Scientist: The target is a carboxypeptidase regulatory-like domain-containing protein from Bdellovibrionota: MKFVLFLLLFTLGAHASDSTIEGKVSIPADCSKKAMVWLSLDKENYKERLLLMHTEVPQGGTYRFYVKPGNYQVRASDESGCEFMKRVQVKGPQIENIQLVKK

The starting nanobody, numbered sequentially along its chain, is: QVQLQESGGGLVQAGGSLRLSCAASGNTSNIFEMGWYRQAPGKEREFVAGIDIGFKKNYADSVKGRFTISRDNAKNTVYLQMNSLKPEDTAVYYCAVKLGLGRLPTGTPDYWGQGTQVTVSS

A model of the two together, with the target as the first chain:
């Protein structure tokens, strides 16, 4: 991804409020063929962990979320109980590959 | 706004099975949990089952092992498979949706369906 594009194309108005989290989703063979990937605020109180965005991604597929800088949880789950979670601090565009694990 | 359309209710003999469906339409992008409540005549509405966007399930003790909740996120639809039905399961079953995080039944649903009648004869 060309991170400089937003900054260069708009000398005054670089869209610094728009960052990305993106990556590849790996789902083990003994899991489902697809997973739900979602993003929430990173809050200790679960009632404050607002669901921000979500997408369904097949094994080997990619996801991309457009977000402001901030603290988030990236999660994925499938119907079989395979899952992934990572707390991420977004400062700019970043890659967060997802590897579901059977629990 | 979210609209909920239930189907699959009816009359069944004790020991029988039914499958309820509920499709959500409208502004569905922030639906975190979908679930079912029921209300028998003269009783308060009670939680039956819920399933969140990550497929975590929650059941009332009275239905565990007999009812199975599932969801199809592509169709914004929740299902309740009801097996080994008892006369005590007779009620109007309501689809419910919660937009924010927080699990049913602790969290309060934001939208309700119209209800579908389930009648279990002895």
């Amino acid at each position: 991804m060309k991170f400089v594009l937003f900054l260069l194309l708009f000398t005054l108005g670089a869209h610094a409020s728009d960052s990305t989290i993106e990556g590849k989703v790996s789902i083990p063979a003994d899991c489902s063929k697809k997973a739900m990937v979602w993003l929430s605020l990173d809050k200790e109180n679960y009632k404050e962990r607002l669901l921000l965005m979500h997408t369904e991604v097949p094994q080997g597929g990619t996801y991309r979320f457009y977000v402001k800088p901030g603290n988030y949880q990236v999660r994925a789950s499938d119907e079989s109980g395979c899952e992934f979670m990572k707390r991420v601090q977004v400062k700019g565009p970043q890659i967060e590959n997802i590897q579901l694990v059977k629990k | 706004q979210v609209q909920l359309q239930e189907s699959g209710g009816g009359l069944v003999q004790a020991g029988g099975s039914l499958r309820l469906s509920c499709a959500a339409s409208g502004n569905t992008s922030n639906i975190f949990e979908m679930g079912w409540y029921r209300q028998a005549p003269g009783k308060e509405r009670e939680f039956v089952a819920g399933i969140d966007i990550g497929f975590k399930k929650n059941y009332a003790d009275s239905v565990k092992g007999r009812f199975t909740i599932s969801r199809d996120n592509a169709k914004n639809t929740v299902y309740l498979q009801m097996n080994s039905l008892k006369p005590e399961d007779t009620a109007v079953y309501y689809c419910a949706v919660k937009l924010g995080l927080g699990r049913l039944p602790t969290g309060t649903p934001d939208y309700w369906g119209q209800g579908t009648q389930v009648t279990v004869s002895s």

All structures and binding effects here are predicted, not measured.

How does N30Q/F55W affect binding strength?

Colleague: Predicted strength increases greatly, making this the incumbent. In CDR1, Q30 keeps asparagine's hydrogen bond to the target's L51 backbone. In CDR2, F55 lay against target S77, D78 and E79, and tryptophan also reaches A35, M36 and E56. Its broader ring plausibly helps, though neither change is tested alone.

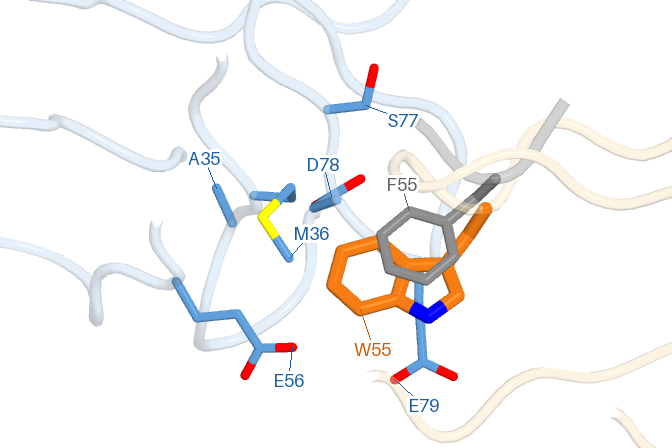
F55W near target M36, E56 and S77–E79, with the old side chain gray, the new one orange and target residues blue. Only one of the repeated predictions is pictured each time, with dashes for its possible hydrogen bonds; the description keeps to bonds found in a majority of the models.

Scientist: Does L99S/G100S in CDR3 give the target a stronger partner?

Colleague: Yes, a stronger one is predicted, and both changes carry forward. L99 only grazed target L51, whereas S99 forms a backbone-to-backbone hydrogen bond with it. S100 rests against target K47, where glycine had no stable contact. The small polar pair may seat the loop more closely.

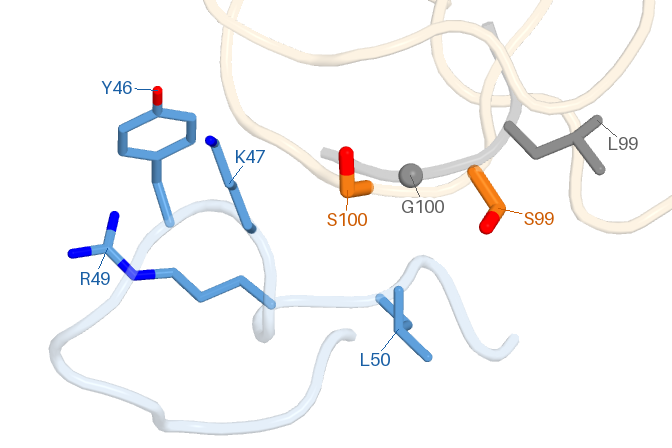
L99S/G100S beside target Y46, K47, R49 and L50.

Scientist: Consider S99V/S100G. Does it raise, lower or preserve binding?

Colleague: It lowers predicted binding, so both serines stay. Their contacts with target L51 and K47 disappear, and the binder's neighboring L101 loses its packing on target S40 and its backbone bond to R49.

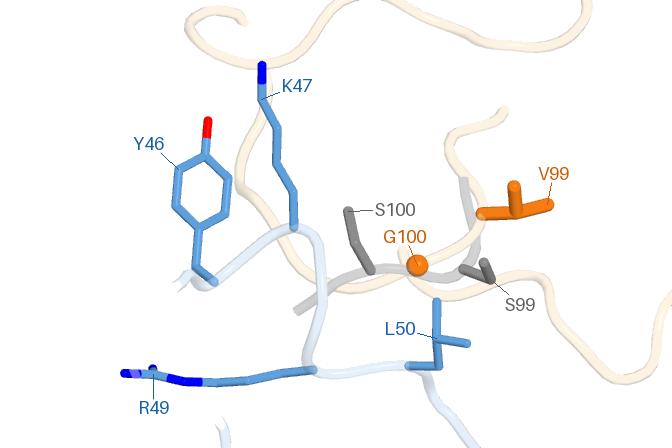
S99V/S100G beside target Y46, K47, R49 and L50.

Scientist: What's F32Q in CDR1 likely to do to binding?

Colleague: Likely diminish it sharply. Phenylalanine packs against target W38 and L51, while polar glutamine merely brushes L51. The binder's S99, S100 and L101 also lose contacts, suggesting that the ring both covers a hydrophobic patch and supports CDR3.

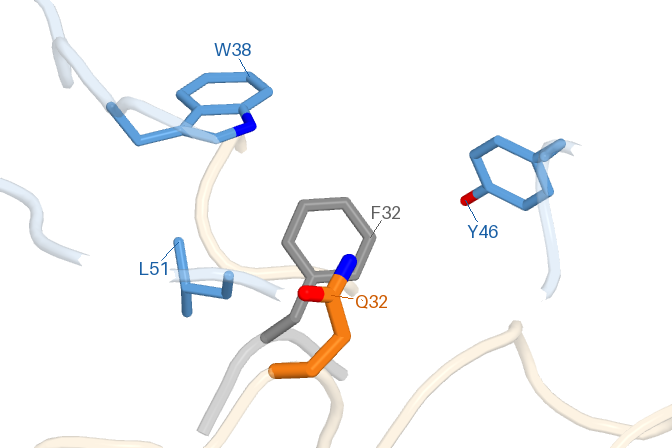
F32Q with target W38, Y46 and L51.

Scientist: What is the impact of S99V alone?

Colleague: Predicted binding strength decreases. Valine skims target L50 and L51 without serine's backbone bond to L51. Branching close to the main chain may disfavor the shape that bond needs.

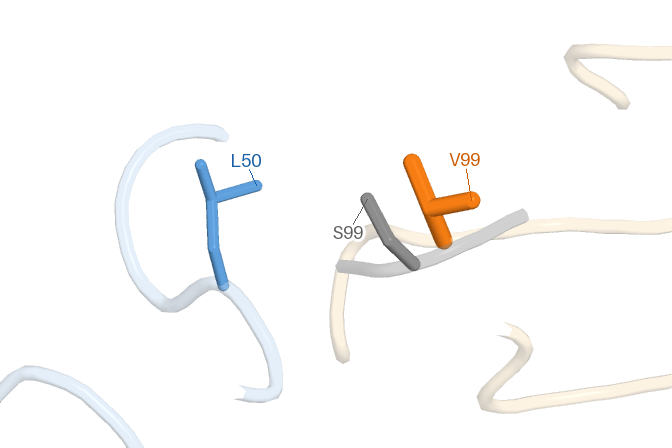
S99V next to target L50.

Scientist: Would W55K/S100I make a stronger partner than the incumbent?

Colleague: No, a much weaker one is predicted, with no reliable binding arrangement. Tryptophan covered target M36, D78 and E79, and serine touched K47. Lysine might seem suited to those acidic residues, but it lacks a broad packing face. Either change could be responsible.

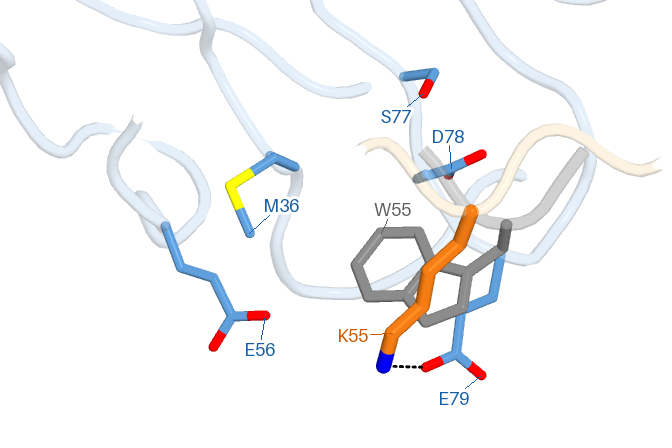
W55K near target M36, E56 and S77–E79.

Scientist: Take I53F/G107R. Does binding rise, fall or hold?

Colleague: It falls steeply in the prediction. In CDR2, F53 touches the same target residues as isoleucine: M36, W38, L51 and H54. In CDR3, R107 packs against and hydrogen-bonds to target Y46, which glycine hardly reached. However, the binder's S99, S100 and L101 lose contacts, so added bulk at either site may displace that loop.

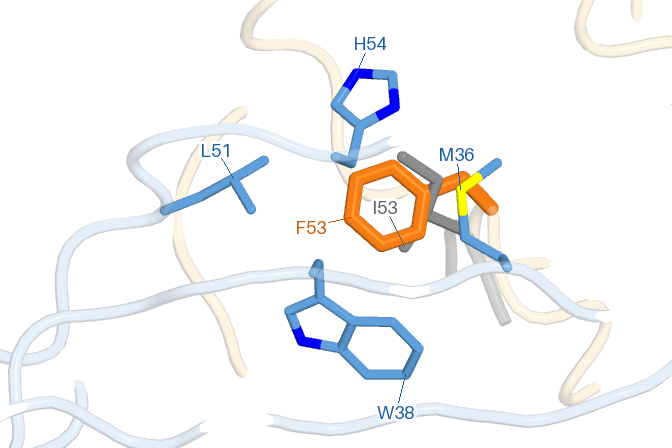
I53F among target M36, W38, L51 and H54.

Scientist: What should I expect from T106I in CDR3?

Colleague: Likely no real difference in binding, so threonine stays. It leans on target Y46, while isoleucine makes no lasting contact. That packing appears dispensable.

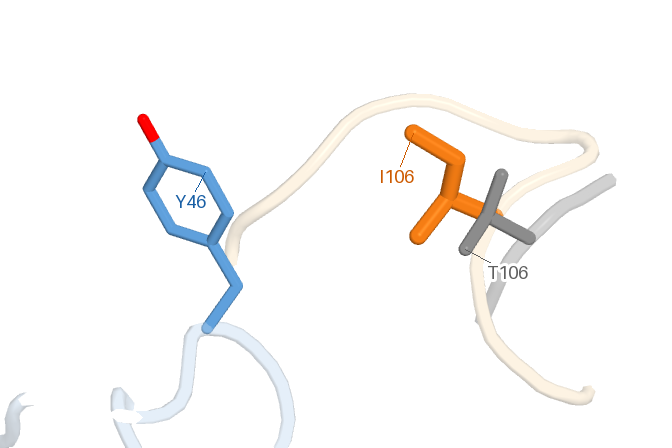
T106I near target Y46.

Scientist: How does G102D, also in CDR3, affect binding strength?

Colleague: Predicted strength increases, and this candidate becomes the incumbent. Glycine scarcely met target Y46, whereas aspartate packs against both Y46 and K47. Negative charge near the lysine may help, although no salt bridge is evident. The binder's T106 leaves Y46, and Q30 loses a hydrogen bond to the target's L52 backbone.

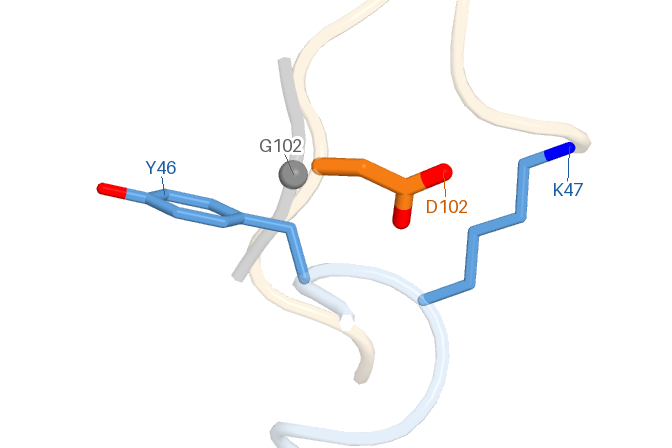
G102D beside target Y46 and K47.

Scientist: Does S29T/I31V in CDR1 give a stronger partner?

Colleague: No, a roughly equivalent one is predicted, so the incumbent stands. T29 keeps serine's backbone hydrogen bond to target H54, and V31, like isoleucine, only grazes target L51. The binder's L101 gains a backbone bond to Y46 without evident benefit.

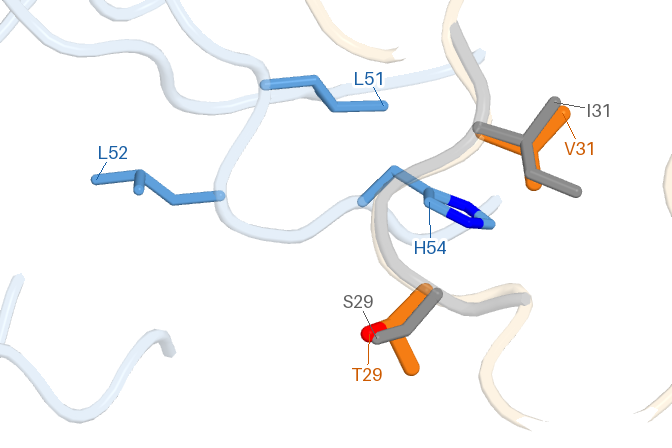
S29T/I31V near target L51, L52 and H54.

Scientist: Consider G54Q/S99L. Does it raise, lower or preserve binding?

Colleague: It lowers predicted binding greatly. In CDR2, Q54 packs against target W38 and S77 and hydrogen-bonds to S77, where glycine made only glancing contact. L99 retains the backbone bond to target L51, so that bond doesn't require serine. These contacts don't explain the drop, and neither change can be singled out.

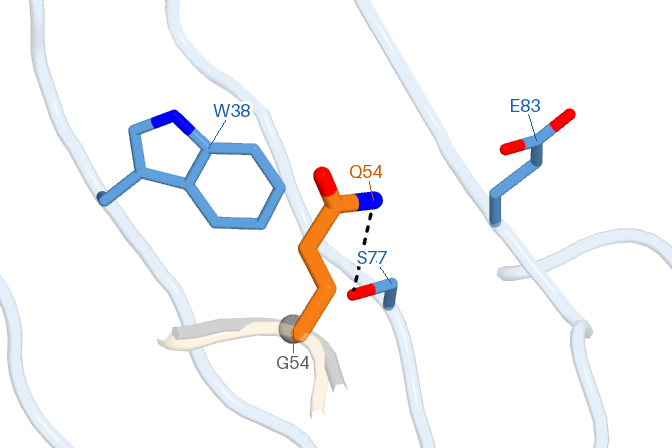
G54Q with target W38, S77 and E83.

Scientist: What's I31V/S100Y likely to do?

Colleague: Likely diminish binding. V31 again just brushes target L51, while tyrosine keeps serine's contact with target K47 and adds L50. Since I31V was tolerated alongside S29T, tyrosine is the likelier cause, perhaps through its bulk.

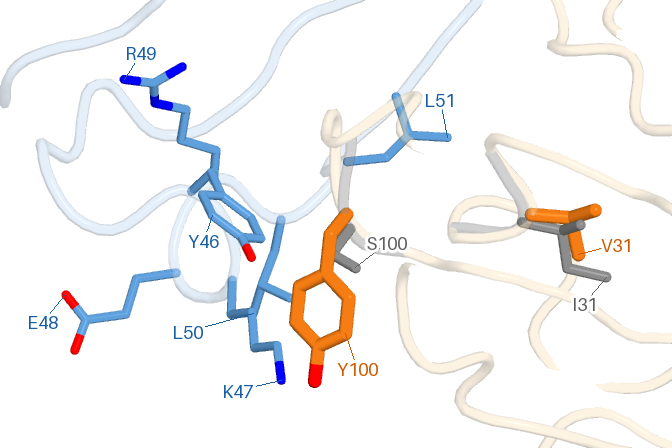
I31V/S100Y near target Y46–L51.

Scientist: What is the impact of L101A/D102I?

Colleague: Predicted binding strength decreases. Alanine keeps the packing and backbone bond with target R49 but loses leucine's reach to S40 and L51. I102 touches target Y46 and K47 as aspartate did, without the charge, and the binder's S100 slips off K47. Either change may contribute.

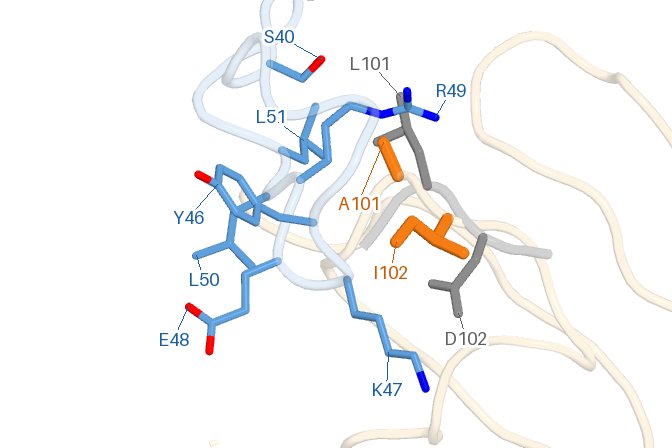
L101A/D102I against target S40 and Y46–L51.

Scientist: Does S29T by itself make a stronger partner?

Colleague: No, the prediction is about level, and serine stays. The hydrogen bond to target H54 uses the binder's backbone, which probably explains why either side chain serves.

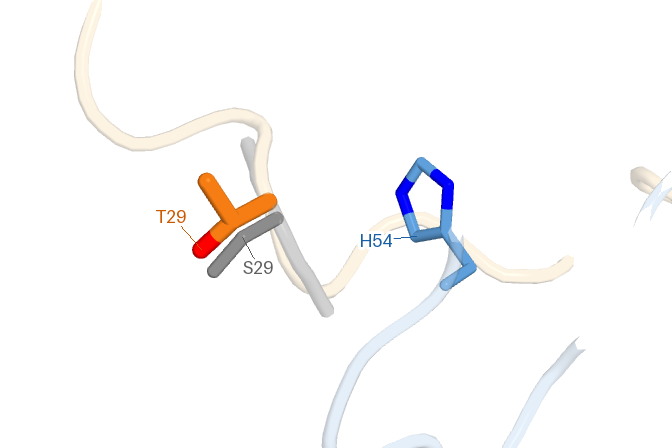
S29T beside target H54.

Scientist: Take I31R/D102P. Does binding rise, fall or hold?

Colleague: It is predicted to fall. R31 remains marginal at target L51, and proline gives up aspartate's packing on target Y46 and K47. The binder also loses the backbone bonds from S29 to H54 and from S99 to L51. Proline may distort CDR3, though arginine could share the blame.

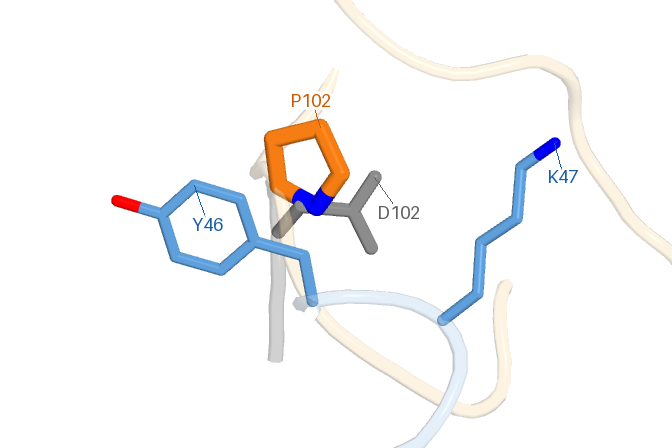
D102P near target Y46 and K47.

Scientist: What should I expect from I53T/L101V?

Colleague: Likely far weaker binding, and the complex can't be modelled with confidence. I53 packed against target M36, W38 and H54, and L101 against S40, R49 and L51. Both replacements offer less hydrophobic surface, which may undermine CDR2 and CDR3 together.

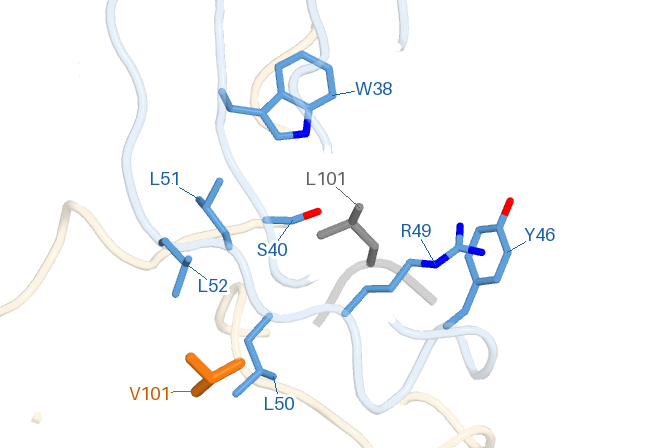
L101V, with the variant laid onto the earlier design's pose, near target W38, S40, Y46 and R49–L52.

Scientist: How does L101V alone affect binding strength?

Colleague: Predicted strength decreases sharply. Valine only skims target L50, losing leucine's packing and its backbone bond to R49, and the binder's S99, S100 and D102 lose contacts too. Alanine kept that bond in the L101A/D102I candidate, so valine's branching near the backbone may matter as well as its shorter reach.

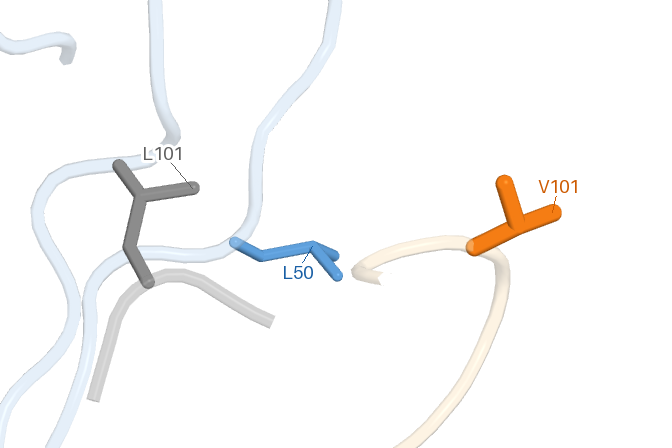
L101V near target L50, with the old binder laid onto the new pose.

Scientist: Which design comes out best overall?

Colleague: The one carrying N30Q/F55W/L99S/G100S/G102D, with a confidently modelled interface and far stronger predicted binding than the start: QVQLQESGGGLVQAGGSLRLSCAASGNTSQIFEMGWYRQAPGKEREFVAGIDIGWKKNYADSVKGRFTISRDNAKNTVYLQMNSLKPEDTAVYYCAVKSSLDRLPTGTPDYWGQGTQVTVSS

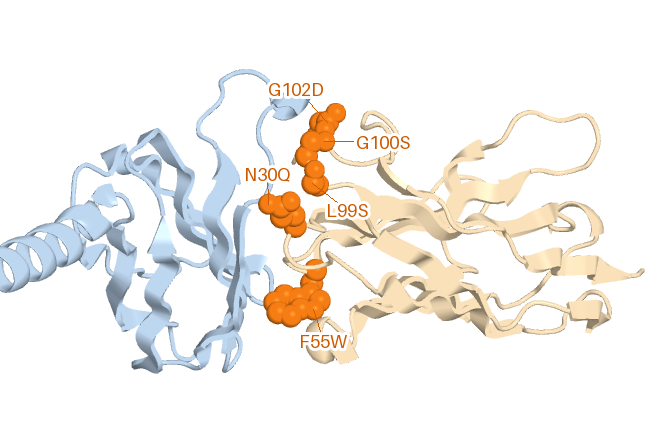
The final complex, with the target pale blue, the binder pale orange and side chains that differ from the start as orange spheres.

Scientist: What does this target want from a binder?

Colleague: The predictions favor hydrophobic coverage of its strand residues: the binder's F32 on target W38 and L51, I53 on M36, W38 and H54, and a broad W55 spanning M36, D78 and E79. Binder Q30 rests on target L52, and framework N73 on M36.

They also favor a CDR3 fitted along target Y46–L51. Leucine at binder position 101 appears to anchor it, with small serines at 99 and 100, aspartate at 102 beside target K47, and backbone bonds to target R49 and L51. Binder positions 29, 31 and 106 tolerate the modest swaps tried.

They disfavor glutamine at binder position 32 and valine at 99 or 101. With less certainty, since these came in pairs, they also disfavor bulk at 100, proline at 102, and the replacements tried at 53, 54 and 107, as well as lysine at 55. Added contacts alone don't ensure a predicted gain, particularly when CDR3 loses its hold.